# Designing a nanobody against a Fodinibius cyclic nucleotide-binding domain

A phenylalanine on a helix near the start of the target chain offers a large, oily ring in a site otherwise rich in glutamates. The target is a cyclic nucleotide-binding domain-containing protein from Fodinibius sp., possibly a single domain of it, and the binder is a nanobody. All structures here were computed, so every effect on binding is a prediction and not a measurement.

Target sequence: METTIERVIFLQGIELFEDISSEQLAHLAGITKSFSADAGQSLFKEGDRSQSMFILINGNVHLLRDGELRKELTESVAIGVWGFFDGEERLMSATCKEESHFLVIDRIDFYDLLEDRVQLSQGLLKYFVKRIRKLTELSDAVV

Starting nanobody: DVQLVESGGGLVQPGGSLRLSCAASESIFSTSGMAWYRQGPGEQRELVAVIFRDGRTGYADSVKGRFTISRDNAKNMVYLLMSNLRPEDTAVYYCNRFFSEPWGQGTQVTVSS

Predicted complex (target, then binder):
């Protein structure tokens, strides 16, 4: 099982957390839980309450909407991020195509951490602003 | 089956440099991020650096700024460039997928004056 220090090293590479310092990542790592799923196992279904975020370590996850495959995830990325932040229901279903391994962050634990650690919130805001700026630049370039 | 072969270790003086290499199967490279771990004498194996398929990286604090992990997807190779080596870096170094088993034989790095 991964140590907290090892989870910090791994989390540095997750795009969502790119603007979070190693010190703040240590607190985030402390609320992660290891989770493994078998091939065919469902992580969540479209319409479910968003209660956690999954960070894929290794495996293969299919994201489906209305029964149609929308995305195949084989690289280490955060899954279930949208409803995790805004409190809305799951936008898609997530099913493992093969044995897959994750770090899981519960929404309750995450928001408790944010209340105590404004620097975490600042890092996430910076990341999202950068993503919005990138999307705006691409739109302007096309236009 | 694990198809991981580490190489490039050796004896080096403090302050020196080494580049470790890891050959991995295409099936591992095409689907996984990769990592370097090390195990010092009498110690538990510890994660040193990670590299994602898209090139994003993470490092242990003890090696940040001195070690650089990289990958060559065309050759299915992962590298660890170690600079400004210290006696504390003495260990057997292993590559693998993130938090996975089994392990290869590793490559010994010894930093001694």
């Amino acid at each position: 099982m991964e140590t907290t220090i090892e989870r910090v090293i791994f989390l540095q590479g997750i795009e969502l957390f790119e603007d979070i310092s190693s010190e703040q990542l240590a607190h985030l790592a402390g609320i992660t839980k290891s989770f493994s799923a078998d091939a065919g196992q469902s992580l969540f279904k479209e319409g479910d309450r968003s209660q956690s975020m999954f960070i894929l370590i290794n495996g293969n996850v299919h994201l489906l909407r209305d029964g149609e495959l929308r995305k195949e995830l084989t690289e280490s990325v955060a899954i279930g991020v949208w409803g995790f932040f805004d409190g809305e229901e799951r936008l898609m279903s997530a099913t493992c195509k093969e044995e897959s391994h994750f770090l899981v962050i519960d929404r309750i634990d995450f928001y408790d951490l944010l209340e105590d650690r404004v620097q975490l919130s600042q890092g996430l805001l910076k990341y999202f602003v950068k993503r919005i700026r990138k999307l705006t630049e691409l739109s302007d370039a096309v236009v | 089956d694990v198809q991981l072969v580490e190489s490039g270790g050796g004896l080096v003086q403090p302050g020196g440099s080494l580049r470790l290499s890891c050959a991995a199967s295409e099936s591992i490279f095409s689907t996984s991020g990769m990592a370097w771990y090390r195990q010092g004498p009498g110690e538990q194996r510890e994660l040193v650096a990670v590299i994602f398929r898209d090139g994003r990286t993470g490092y242990a604090d003890s090696v940040k700024g001195r070690f650089t992990i990289s990958r060559d997807n065309a050759k299915n190779m992962v590298y660890l460039l170690m600079s400004n080596l210290r006696p504390e870096d003495t260990a057997v170094y292993y590559c693998n997928r993130f938090f996975s088993e089994p392990w290869g034989q590793g490559t010994q790095v010894t930093v001694s004056s």

Numbering runs sequentially along each chain and follows no antibody scheme. Every replacement is in the binder.

In the starting model, the target's F10 was flanked by F52 from the binder's CDR2 loop and F98 and F99 from CDR3. Binder L47 and V50 rested on target I9, while R56 lay across target G13 and E15. Nearby, binder R53 and D54 faced the loop carrying target T74 and E75.

Candidate 1. With F52E and R56Y in CDR2, predicted binding was much weaker, and no reliable complex emerged. F52 had covered target F10, G13, I14 and S76, and R56 had hydrogen-bonded to the backbone of target G13. Placing a carboxylate on a largely nonpolar patch and removing a positive charge near target E15 were both plausible costs.

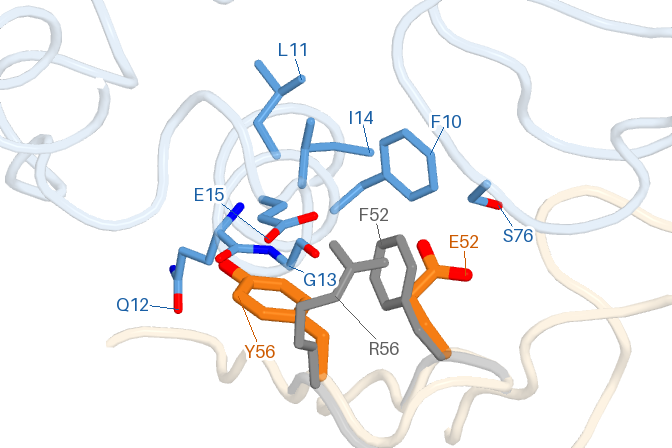
F52E and R56Y, laid onto the earlier pose near target F10, G13 and E15, with old side chains gray, new ones orange and target residues blue. Throughout, dashed lines are the polar contacts of just the one model drawn; some don't hold up in repeat predictions, and the text doesn't count them.

Candidate 2. G58L in CDR2 and R97K in CDR3 were predicted to impair binding severely. Binder G58 had only grazed target I9 and Q12, and R97 had grazed target N58. The variant could not be placed with confidence. Glycine may sit where a side chain would not fit, but this pair could not establish that.

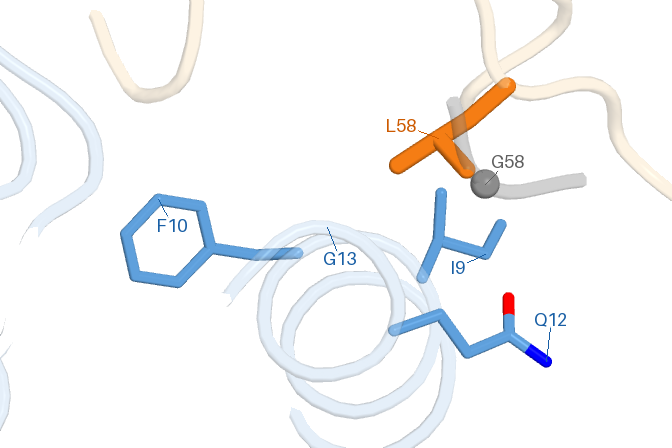
G58L beside target I9, F10, Q12 and G13.

Candidate 3. Y59K, in CDR2, increased predicted affinity and was carried forward. Lysine kept the hydrogen bond to target Q12, which used the binder's main chain, while binder S100 lost its bond to target N58. These contacts did not explain the gain, although added positive charge might suit so acidic a surface.

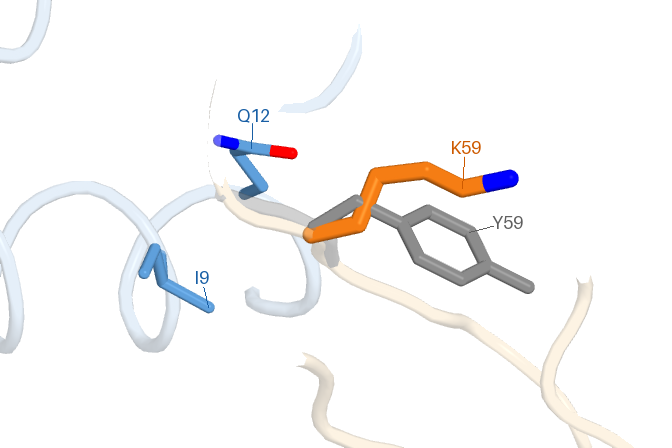
Y59K with target I9 and Q12.

Candidate 4. R53V was predicted to be neutral and was not kept. In the best design so far, arginine hydrogen-bonded to target T74 and formed a salt bridge with target E75. Valine merely rested against E75, but binder D54 also ceased to lie close to that like charge. Relief of repulsion may have offset the lost bonds, or they may have contributed little.

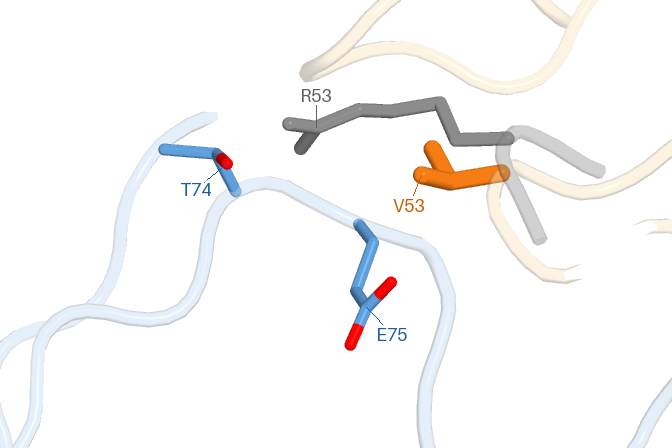
R53V beside target T74 and E75.

Candidate 5. The pairing of T31Q in CDR1 with F52I was predicted to bind far worse. Glutamine, like the threonine before it, only skimmed the target around T74. Isoleucine gave up the ring's contacts with target F10 and I14, and binder F99 also lost contact with F10. This thinning of nonpolar contact seemed the likelier cause.

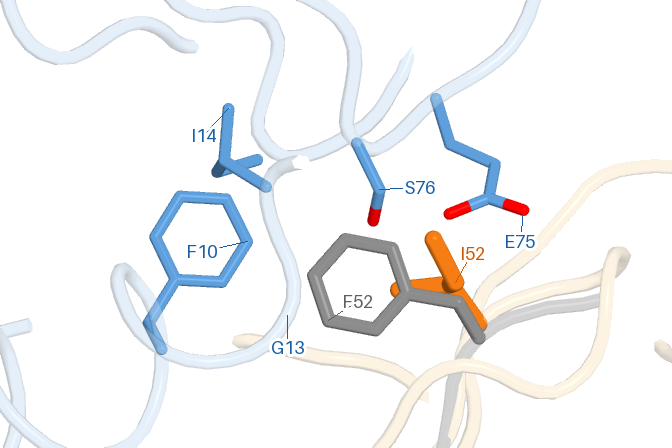
F52I among target F10, G13, I14 and S76.

Candidate 6. Predicted affinity fell sharply with F52N and R56K. Asparagine hydrogen-bonded to the backbone of target G13 but left target F10, I14 and S76. Lysine lacked arginine's bond to G13 and swapped a salt bridge with target E15 for one with E18. Binder F99 also withdrew from target E6 and F10. The new polar contacts apparently could not compensate.

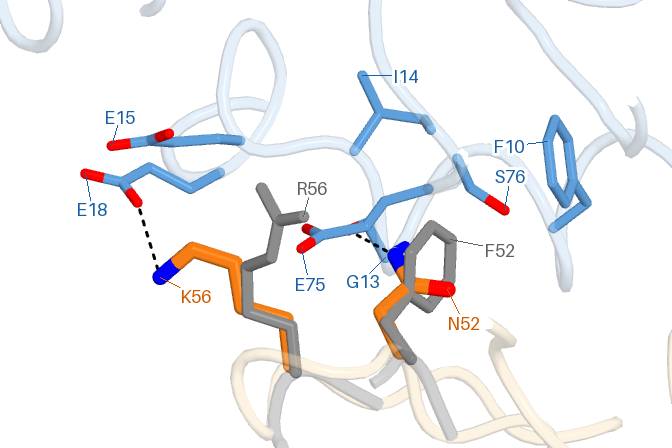
F52N and R56K near target F10, G13, E15 and E18.

Candidate 7. R56A and T57N, adjacent in CDR2, were predicted to be strongly deleterious, leaving no dependable pose. Binder T57 had made only glancing contact with target Q12 and G13. Alanine could supply neither R56's hydrogen bond to G13 nor its salt bridge with target E15, making it the more obvious suspect, though it was not tested alone.

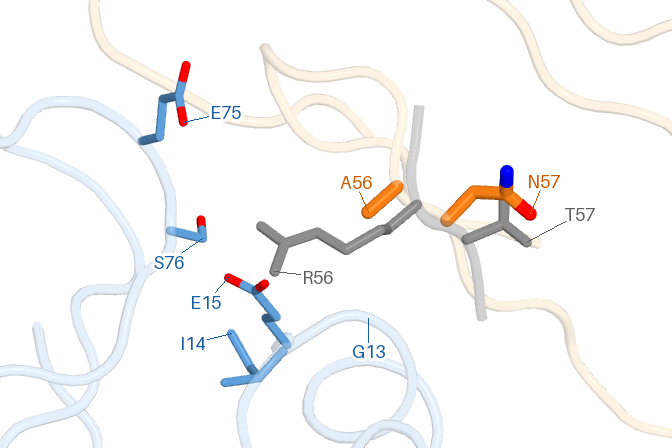
R56A and T57N near target G13, I14 and E15.

Candidate 8. Combining G58I with F99Y greatly weakened predicted binding. Binder F99 had lain against target M1, E6 and F10. Tyrosine added a hydroxyl to that ring, while isoleucine added branched bulk beside target I9 and Q12. Without a trustworthy pose, the two effects could not be separated.

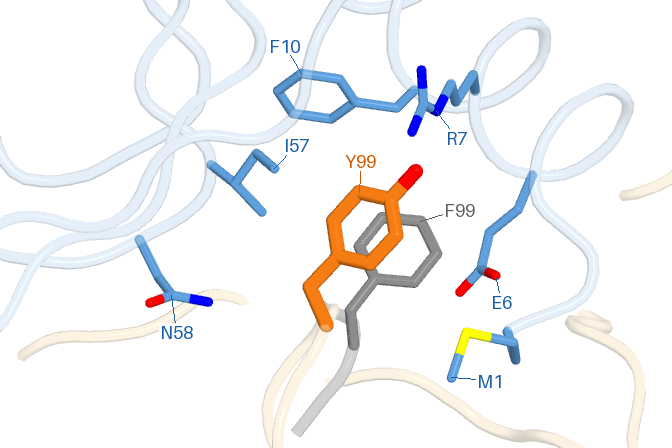
F99Y with target M1, E6 and F10.

Candidate 9. F52L alone was predicted to bind much worse than the best design so far. Leucine still met target G13 and S76 but no longer reached F10 or I14, and a new main-chain hydrogen bond from binder L47 to target E6 did not make up for this. Hydrophobicity alone was evidently insufficient; the breadth of a flat ring probably mattered.

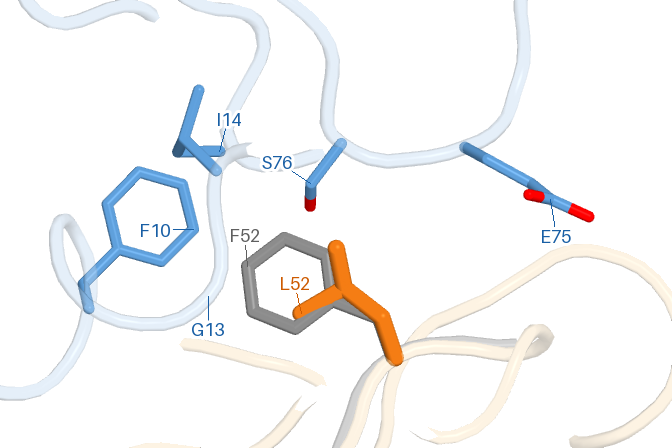
F52L among target F10, G13, I14 and S76.

Candidate 10. G33V in CDR1 and F99K in CDR3 were together predicted to improve binding, and both were retained. Valine brushed target F10 and S76, where glycine had made no consistent contact. Lysine abandoned the ring's contacts with target E6 and F10, lightly touching M1 and E2. Hydrogen bonds from binder R53 to target T74 and from binder F98 to target N58 also disappeared. The contacts offered no clear explanation, though a positive charge near the target's acidic N-terminus may have helped.

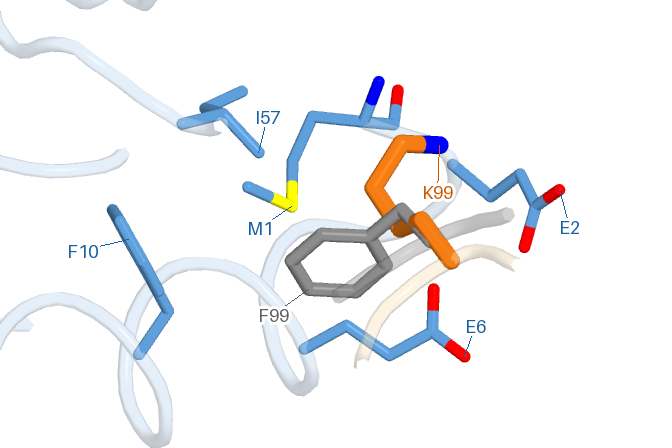
F99K near target M1, E2, E6 and F10.

Candidate 11. G58I, now on its own, caused a large decrease in predicted affinity. Isoleucine pressed against target I9, Q12 and G13, and the nanobody shifted. Binder V33 and R53 found new contacts, but F52 lost target I14, R56 lost target E15, and K59 lost its bond to target Q12. The side chain seemed to act as a wedge, which would also fit the earlier pairs that enlarged this glycine.

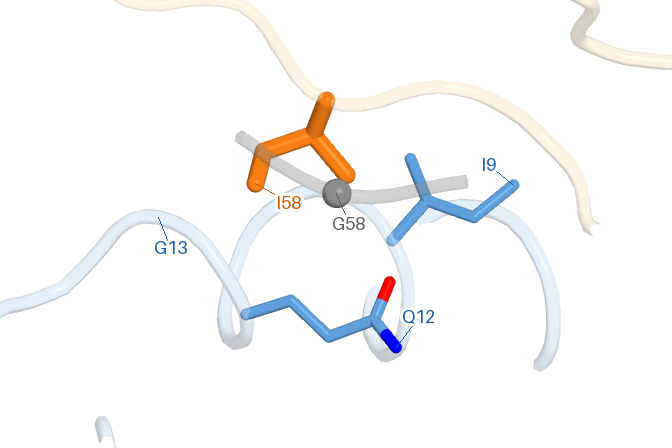
G58I against target I9, Q12 and G13.

Candidate 12. With V50L and K59F, both in CDR2, predicted binding was weaker. Leucine extended valine's contact with target I9 to include F10, and phenylalanine preserved the main-chain bond to target Q12. No lost contact accounted for the result. Crowding at position 50 or removal of the charge at 59 could have been responsible.

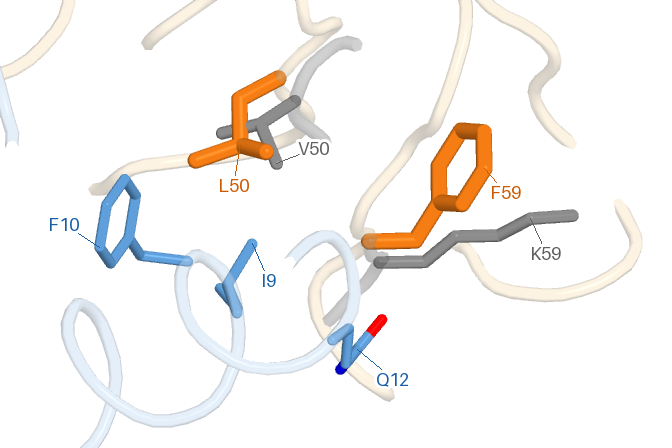
V50L and K59F beside target I9, F10 and Q12.

Candidate 13. F52D was predicted to impair binding greatly. Aspartate exchanged the ring's broad contact for a hydrogen bond to target S76. Binder R56 gained salt bridges with target E15 and E18 but lost its bond to the G13 backbone. A short, charged side chain was presumably a poor cover for target F10 and I14.

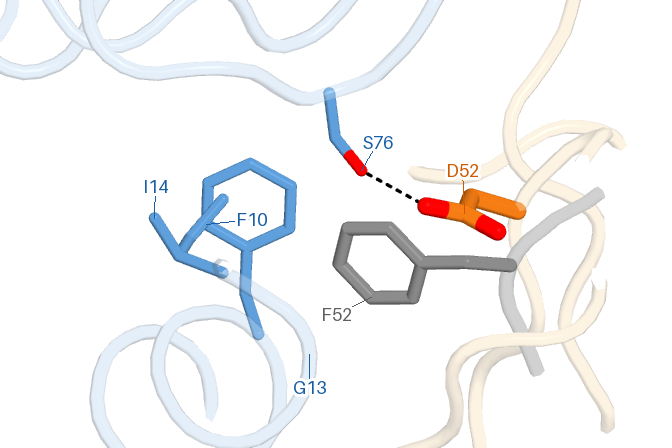
F52D among target F10, G13, I14 and S76.

Candidate 14. G58L together with F98W was predicted to be highly deleterious, and no convincing complex was obtained. Binder F98 had nestled against target F10 and I57, where tryptophan might have been too large. However, bulk at binder position 58 had already proved costly alone, so little could be concluded about tryptophan.

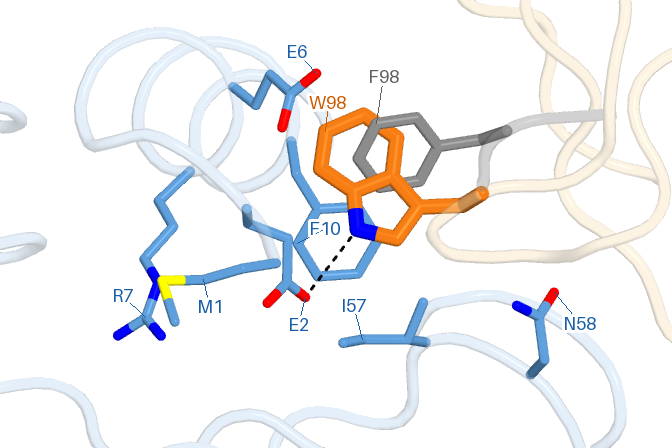
F98W near target F10, I57 and N58.

Candidate 15. F52Y lowered predicted affinity, though less drastically than the other replacements at this position. Tyrosine kept the contacts with target F10, G13, I14 and S76 and added a hydrogen bond to the F10 backbone. The contacts alone did not explain the decline; stripping water from the hydroxyl may have cost more than the bond returned.

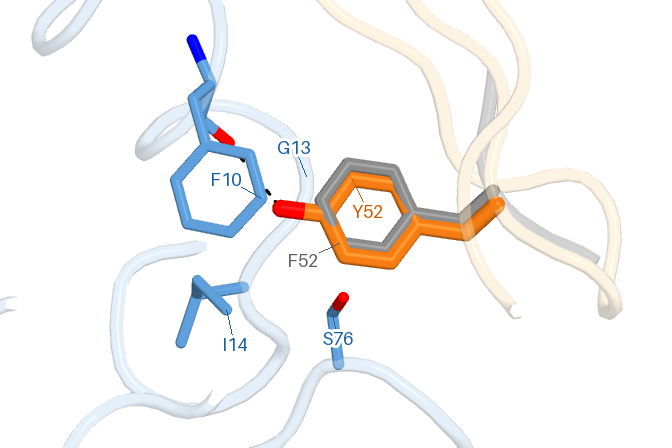
F52Y with target F10, G13, I14 and S76.

Candidate 16. A design carrying F52L and G58L was predicted to bind far worse and had no well-defined pose. It removed the ring from target F10 and I14 while adding bulk beside target I9 and Q12. Nothing suggested that enlarging one position could compensate for shrinking the other.

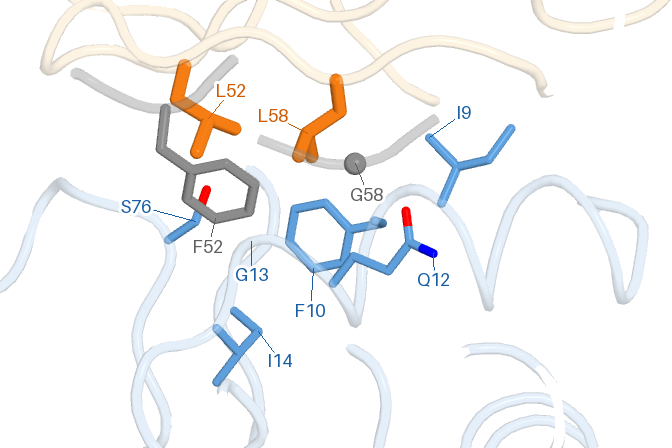
F52L and G58L near target I9, F10, Q12 and I14.

Candidate 17. Predicted binding was much weaker with F52R. Arginine hydrogen-bonded to the backbone at target G13 and S76 but lost contact with F10 and I14, and binder R56 lost its own bond to G13. Despite the surrounding glutamates, this patch appeared to favor a nonpolar ring over a positive charge.

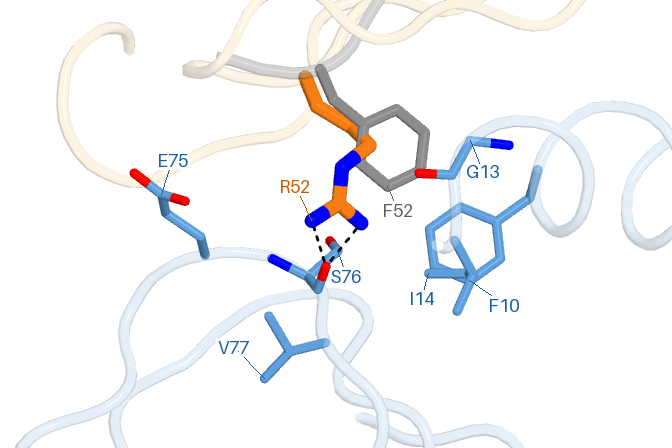
F52R among target F10, G13, I14 and S76.

Candidate 18. S32N in CDR1 and R53S in CDR2 were predicted to be beneficial and were kept. Asparagine came into light contact with target N58, which S32 had not steadily reached, while S53 touched target E75 less than arginine had. Binder T31 gained hydrogen bonds to the backbone and side chain of target T74. The pair may have let CDR1 settle closer, but neither replacement could be credited alone.

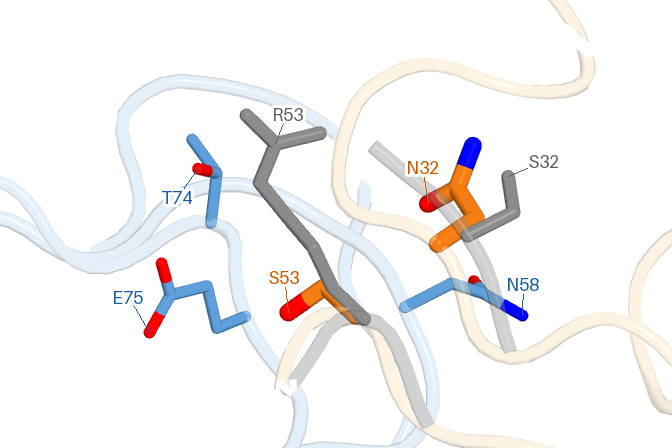
S32N and R53S near target N58, T74 and E75.

Candidate 18 was the best design overall, carrying S32N, G33V, R53S, Y59K and F99K. Its predicted binding was much stronger than that of the starting nanobody. In its confidently modeled interface, binder K99 formed a salt bridge with target E6, and framework residue K64 hydrogen-bonded to target S22.

Final nanobody: DVQLVESGGGLVQPGGSLRLSCAASESIFSTNVMAWYRQGPGEQRELVAVIFSDGRTGKADSVKGRFTISRDNAKNMVYLLMSNLRPEDTAVYYCNRFKSEPWGQGTQVTVSS

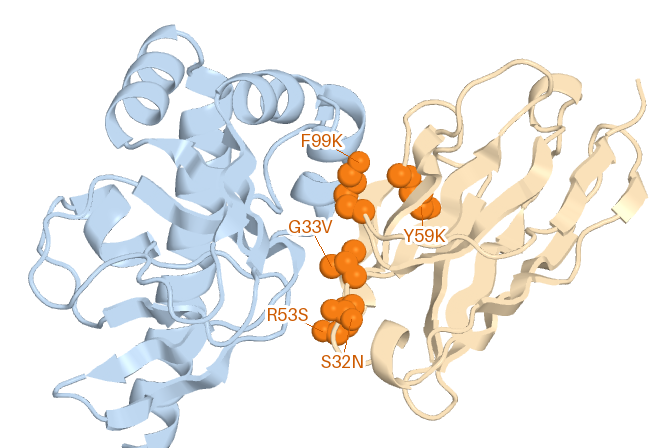
The final complex, with the target pale blue, the binder pale orange and side chains that differ from the start as orange spheres.

The predictions favor a nonpolar center built around the target's F10. Phenylalanine at binder position 52 spanned target F10, G13, I14 and S76, and every alternative tried, even tyrosine, came with weaker predicted binding. Binder F98 covered target F10 and I57, while L47 and V50 covered target I9, although none of these was tested alone. Position 58 appears best left as glycine, since bulk beside target I9 and Q12 can displace the binder.

Around this center, the models favor lysine at binder position 59 and, on evidence from paired replacements only, arginine at 56 near target G13 and E15 and lysine at 99 near target E2 and E6. Position 53 tolerated smaller side chains, and T31 could supply the hydrogen bonds to target T74. The changes to avoid are those that enlarge G58 or trade the F52 ring for an aliphatic, polar or charged group, even when they create new contacts.